Reading a minibinder interface on a bacterial COQ10 START domain protein

The starting design is a helical minibinder of 79 residues, modelled against strands and a neighbouring loop of a bacterial coenzyme Q-binding protein with a COQ10 START domain.

Target: MGEEFSISKSAVIDAGTGSVWRVVADPLNAAIYLDSIINVRRVEGNLYLLREVVAPEKEGNLTMSEYLMEVIEYEEKKSLMFRVYLDSVRRKDFGFRLEPRGREKTRLTYRVKTNFVIAMNGEIGREIDSIIDRIARMAMNRSSSRRIGLAGGISINRGHLYQ

Starting binder: MTREEVLLVLQQIASESGDLREKVKKILEAIEEKIKTKPITEEEREKYEKFKSILESGGSVSDEQLEEVIELAIRILTD

This is the structural model for those sequences.
Amino acid sequence: MGEEFSISKSAVIDAGTGSVWRVVADPLNAAIYLDSIINVRRVEGNLYLLREVVAPEKEGNLTMSEYLMEVIEYEEKKSLMFRVYLDSVRRKDFGFRLEPRGREKTRLTYRVKTNFVIAMNGEIGREIDSIIDRIARMAMNRSSSRRIGLAGGISINRGHLYQ
Amino acid sequence: MTREEVLLVLQQIASESGDLREKVKKILEAIEEKIKTKPITEEEREKYEKFKSILESGGSVSDEQLEEVIELAIRILTD
Repeated sequence: MGEEFSISKSAVIDAGTGSVWRVVADPLNAAIYLDSIINVRRVEGNLYLLREVVAPEKEGNLTMSEYLMEVIEYEEKKSLMFRVYLDSVRRKDFGFRLEPRGREKTRLTYRVKTNFVIAMNGEIGREIDSIIDRIARMAMNRSSSRRIGLAGGISINRGHLYQ
Repeated sequence: MTREEVLLVLQQIASESGDLREKVKKILEAIEEKIKTKPITEEEREKYEKFKSILESGGSVSDEQLEEVIELAIRILTD
């Protein structure tokens, strides 16, 4: 049951590692930067339950799923990894590595590893870029002002509902 | 079963089952089968009986109850 697929992408964020870490280190925040996740709840210790809602591309019923997620790697302000159980066989690990680039900049690396093959196309790269961009916006708002979220989760969830 | 094996079983139930009520029901069935051969604590028995009562009453099941029954299942099913 070894690794079958791995990809990572990096970007430099105009926020210090502390600000970036506050966004990524709380597993509950995954509902904010992961596009289809509407909430994350703690089950016990380092185990969480993700709730995903996916709208069909056209008219149709929403699909709702629950996934167990574990924190499998944690090094404060440096790295963490989550393991998401997709079904009885498939697992998807995703996570972050933070490297300071001066006092007010951070190189953020987003990593995905799976035990199954994922089709190699441009969509996964763009999805990762979008996730990094959302994290960057959250971290930069926390660096200057804590006003992120006023227009909130309803807007994010409404976008997911029509995808 | 190891903890990971238990998580995979619980994930299979979550993936194959319909609504929250069905998920909780299937998890309780797995617990019920295990406790036929494994002694459990008074606390674990009380929680198990609570969830059985909720299902027998026909009431709705919440996300929090799913989380609680998953936690119970991990405790009981893991060797």

Binder helix 1 runs from the target's E44 and E70 past Y85 to the loop spanning L86 to R90. Helix 4 lies over the target's R41, V43, L49, R51 and L68, and binder K23 on helix 2 pairs with target E66. All structures and changes in binding described here come from computation, not experiment. Every swap is in the binder, and each variant is built on and compared with the current lead, the best design up to that point.

1. Binder L20, on helix 2, only grazes target E66. What does L20->W do? Prediction: the variant scores far below the starting design, and no reliable binding pose emerges. So faint a contact does not explain the drop, though tryptophan may be too bulky for this position.

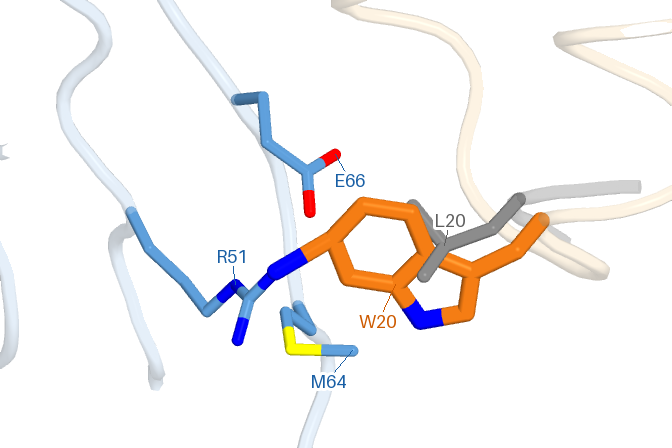
L20->W beside target R51, M64 and E66, with the old side chain in gray, the new one in orange and target residues in blue. In every panel, a dashed line is a polar contact in that particular model; a bond that most other predictions lack is treated as absent in the text.

2. Binder Q11, on helix 1, hydrogen bonds to the backbone of target E66 and L68 and rests against Y67, Y85, L86 and D87. How does Q11->Y fare? Prediction: it is strongly deleterious, leaving the binder's placement uncertain. Glutamine's amide can both donate and accept hydrogen bonds, and a rigid aromatic ring probably cannot reproduce that geometry.

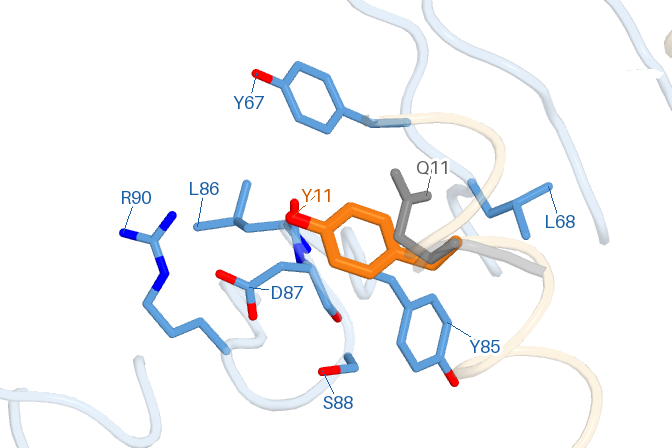
Q11->Y overlaid on the earlier pose, with target Y67, L68, Y85, L86, D87, S88 and R90.

3. On helix 1, binder E4 forms a salt bridge with target R91, and binder L7 lies against target L47 and Y85. What follows from E4->L + L7->I? Prediction: the pair scores far below the current lead, with no dependable pose. The lost charge or isoleucine's branching near the backbone could be responsible, and this variant cannot separate them.

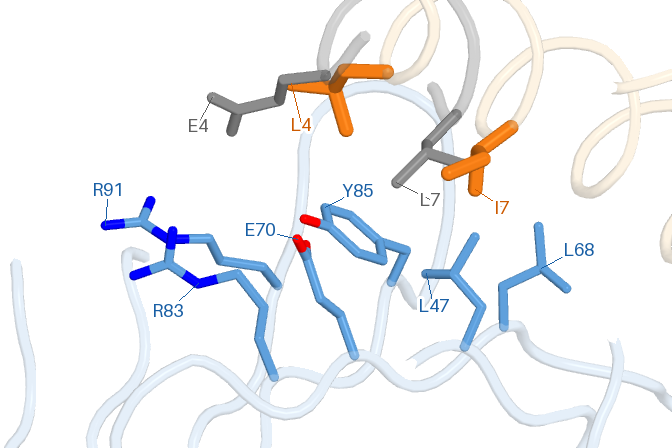
E4->L + L7->I with target L47, L68, E70, R83, Y85 and R91.

4. Binder D63, on helix 4, makes a salt bridge with target R51. What does one more methylene, D63->E, do? Prediction: the swap is beneficial, and the variant becomes the current lead. E63 keeps the bridge, leans on target R41 and R51, and hydrogen bonds to target N39. Binder L7 also gains contact with target L68, and binder L66 with target E66. Longer reach may help in this setting, although the gain could also come from those shifts elsewhere.

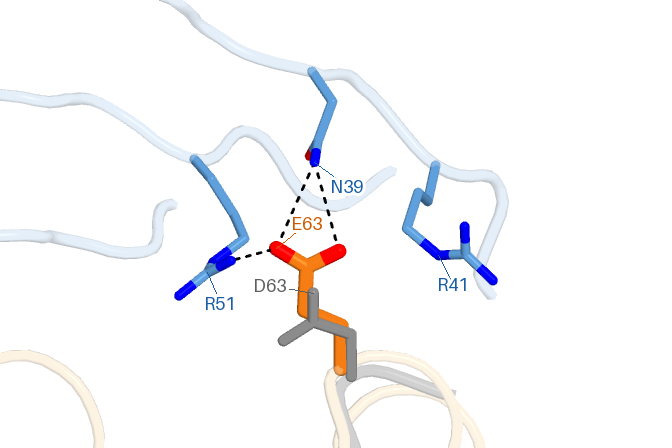
D63->E with target N39, R41 and R51.

5. Binder R3, near the start of helix 1, forms salt bridges with target E44 and E70. How does R3->K, which keeps the charge, compare? Prediction: it scores far below the current lead and has no trustworthy pose. Arginine's broad guanidinium group can probably span the acids in a way that lysine's compact amine cannot.

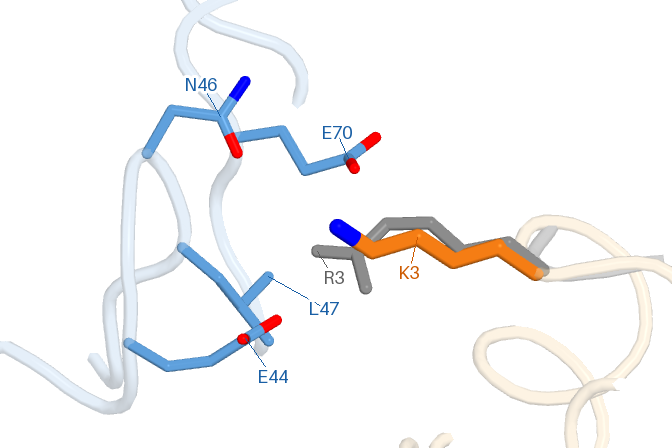
R3->K overlaid on the earlier pose, with target E44, N46, L47 and E70.

6. Binder I70, on helix 4, sits against target V43, L49 and L68. What happens with I70->V? Prediction: the effect is strongly deleterious, and the model cannot place the binder with confidence. Valine is one carbon smaller and may leave this hydrophobic patch underfilled.

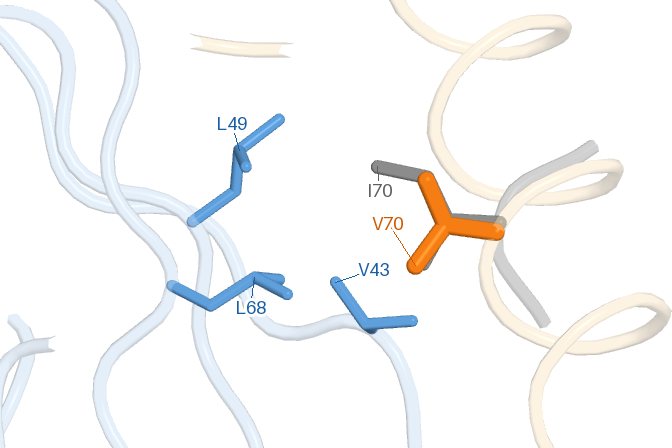
I70->V with target V43, L49 and L68.

7. Binder L8, on helix 1, touches target Y85 and S88. Where does L8->M land? Prediction: it scores above the current lead and takes its place. M8 keeps the same partners, while binder E4 adds a salt bridge to target R83 and contact with Y85. Binder E63 loses its hydrogen bond to target N39. Flexible, unbranched methionine may let helix 1 settle more comfortably at the edge of the loop.

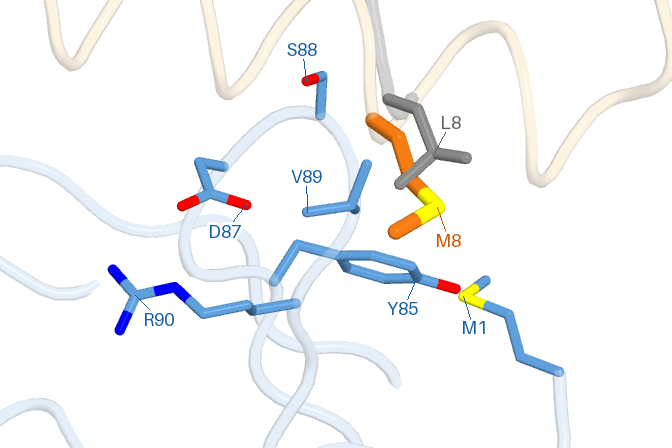
L8->M with target M1, Y85, D87, S88, V89 and R90.

8. Binder L7 nestles against target L47 and Y85. What is the effect of L7->Y? Prediction: the variant falls far below the current lead, without a convincing pose. A larger ring with a polar tip probably fits poorly in a space that suits leucine.

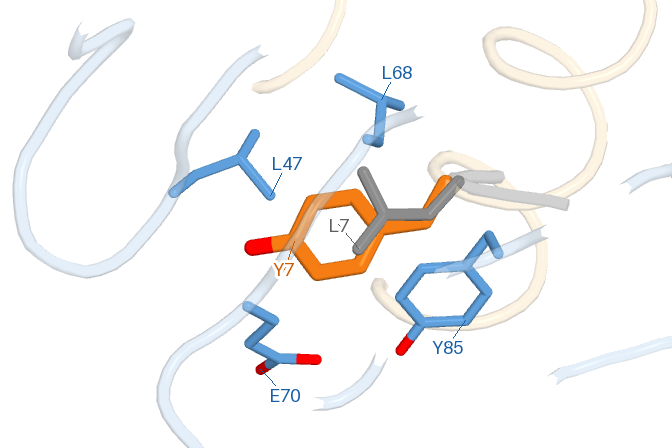
L7->Y with target L47, L68, E70 and Y85.

9. Binder Q12, on helix 1, touches target S88 and hydrogen bonds to its backbone, while binder F51, on helix 3, has no lasting target contact. What comes of Q12->G + F51->L? Prediction: the pair is beneficial and becomes the current lead. G12 only brushes target D87 and S88, L51 still makes no lasting contact, and binder S15 now rests on target D87. Glycine may give the loop room, or leucine may alter the binder's own packing. Neither swap can be credited alone.

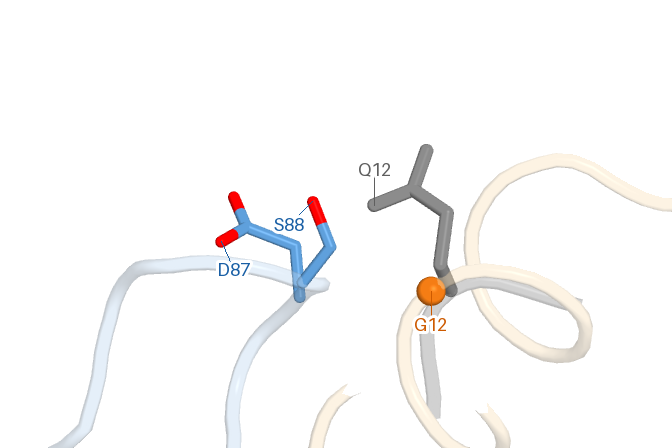
Q12->G with target D87 and S88.

10. Binder E63 lies against target R41 and R51, with a salt bridge to R51. What does E63->D do in this background? Prediction: it is neutral, and the current lead keeps E63. D63 retains the bridge and the R41 contact, and binder E64 gains a salt bridge to target R41. Binder S15 loses contact with target D87, as does binder L66 with target E66. Glutamate's earlier advantage seems to depend on context, perhaps because a neighbouring acid can compensate.

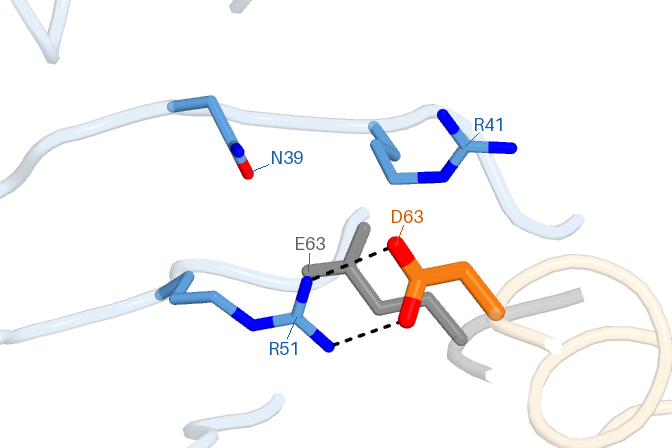
E63->D with target N39, R41 and R51.

11. Binder Q11 still bonds to the backbone of target E66 and L68, close to the acidic D87. How does Q11->K fare? Prediction: it scores far below the current lead, and the pose is unreliable. Lysine cannot accept a hydrogen bond, and its charge is probably costly to enclose here despite the nearby acids.

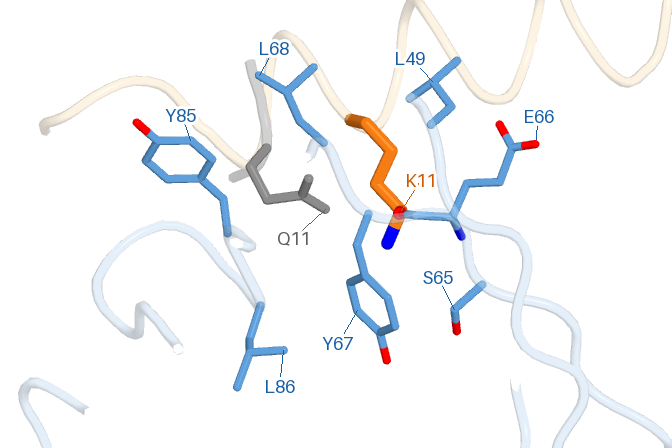
Q11->K with target L49, S65, E66, Y67, L68, Y85 and L86.

12. Binder E71, on helix 4, touches target E44, placing like charges together. What does E71->A change? Prediction: it scores about level with the current lead and is not carried forward. A71 still touches target E44. Binder R3 trades its E44 salt bridge for a hydrogen bond to target N46. Binder M8 and E67 gain contact with target R90 and V43 respectively, while binder S15 and E63 lose target D87 and R41. The repulsion may be mild, or these shifts may cancel any relief.

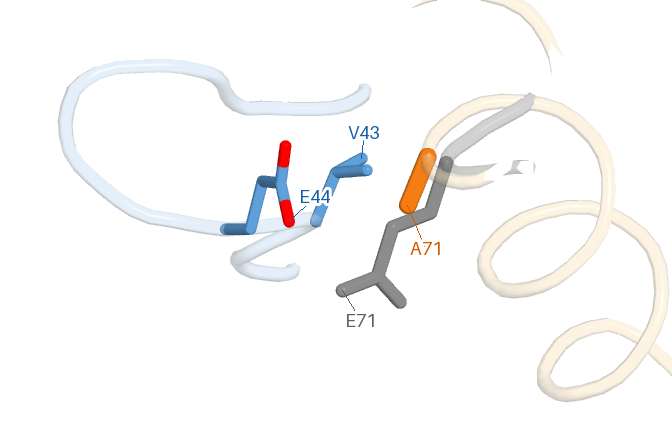
E71->A with target V43 and E44.

13. Binder R3 bridges target E44 and E70, and binder G12 skims target D87 and S88. What results from R3->H + G12->Y? Prediction: the combination is strongly deleterious, with no credible pose. Histidine is shorter than arginine and mostly uncharged, and tyrosine may crowd the loop. Either could account for the loss.

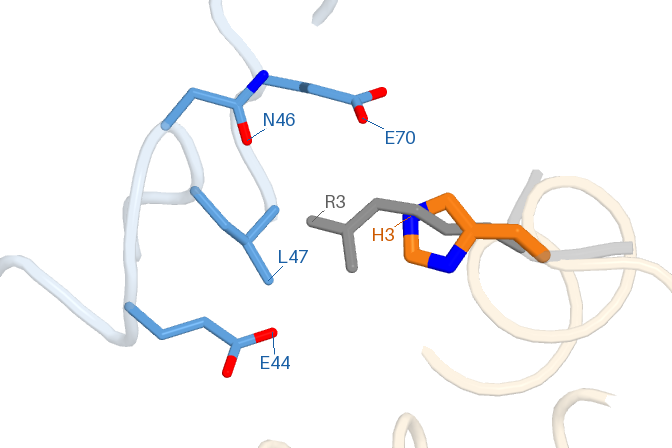
R3->H overlaid on the earlier pose, with target E44, N46, L47 and E70.

14. Binder Q11 bonds to the backbone of target E66 and L68, while binder S15, a turn further along, bonds to the backbone of target L86 and touches D87. What about Q11->R + S15->N? Prediction: the variant scores far below the current lead, its placement unresolved. Both side chains grow where backbone hydrogen bonds demand precise spacing. The other position 11 variants make arginine a suspect, but asparagine is not tested alone.

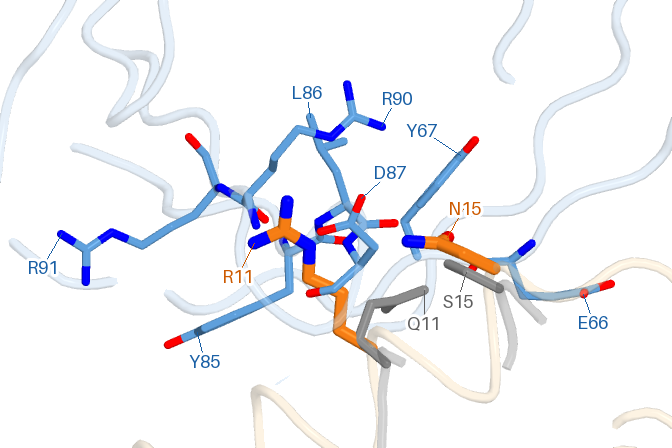
Q11->R + S15->N with target E66, Y67, Y85, L86, D87, R90 and R91.

15. With binder R3 paired to target E44 and E70, how does R3->Y compare? Prediction: it is strongly deleterious. The binder adopts a different pose, in which Y3 hydrogen bonds to target E3. Neutral tyrosine cannot form arginine's salt bridges, which probably help hold the original orientation.

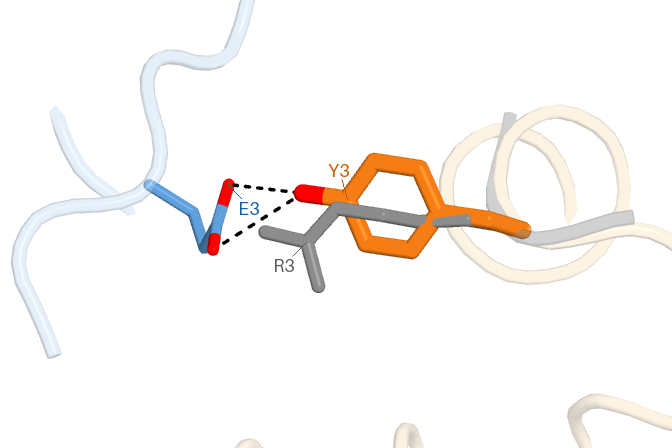
R3->Y with target E3, the old binder superimposed on the variant.

16. Binder R3 engages target E44 and E70, and binder R75, on helix 4, just reaches target E44. What does R3->E + R75->K do? Prediction: it scores far below the current lead, and no pose is well supported. An acid facing the target's acids is the likelier cause, given the other position 3 variants, though the share of R75->K is unknown.

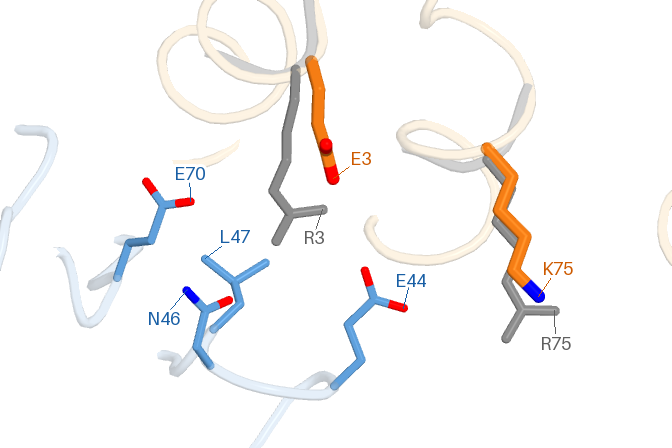
R3->E + R75->K overlaid on the earlier pose, with target E44, N46, L47 and E70.

17. Binder E4 forms salt bridges with target R83 and R91. What is the effect of E4->W? Prediction: the swap is strongly deleterious and leaves the binding mode in doubt. Tryptophan can stack against arginine, but here that apparently does not replace a negative charge, and its bulk may interfere.

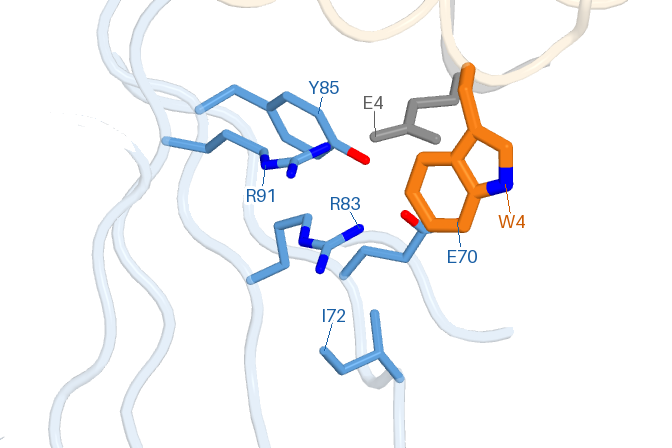
E4->W overlaid on the earlier pose, with target E70, I72, R83, Y85 and R91.

The best design overall is variant 9, carrying L8->M + Q12->G + F51->L + D63->E. It scores far above the starting design, and its interface is predicted with confidence.

Final binder: MTREEVLMVLQGIASESGDLREKVKKILEAIEEKIKTKPITEEEREKYEKLKSILESGGSVSEEQLEEVIELAIRILTD

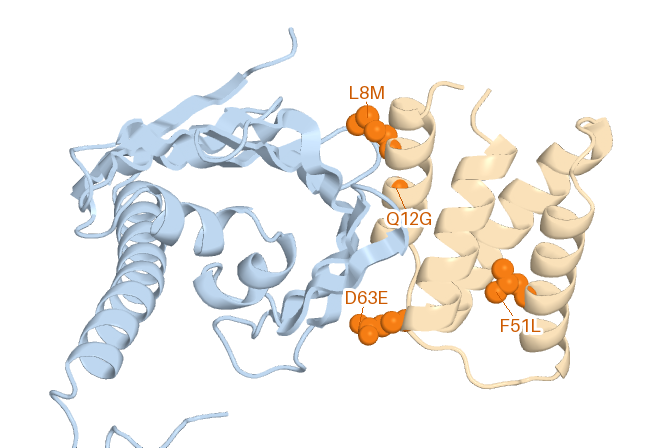
The whole final complex, with the target in pale blue, the binder in pale orange and side chains that differ from the start as orange spheres.

On binder helix 1, the predictions favor arginine at position 3 for target E44 and E70, glutamate at 4 for target R83 and R91, and glutamine at 11 for the backbone of target E66 and L68. They favor leucine at 7 against target L47 and Y85, and methionine at 8 against target Y85, S88 and V89. Small residues at 12 and 15 appear to suit the target's loop, though neither position is tested alone.

On helix 4, they favor isoleucine at 70 over the patch around target L68. An acid at 63 pairs with target R51, and either length serves in the final background, just as position 71 accepts glutamate or alanine. Binder K23, L66 and E67 meet target E66, L49 and R41 respectively, but are never varied.

The predictions argue against large aromatics at binder positions 3, 4, 7, 11 and 20, and against a positive charge at 11. Even the modest swaps R3->K and I70->V are best avoided, since this target appears to need the right shape as well as the right charge or hydrophobicity.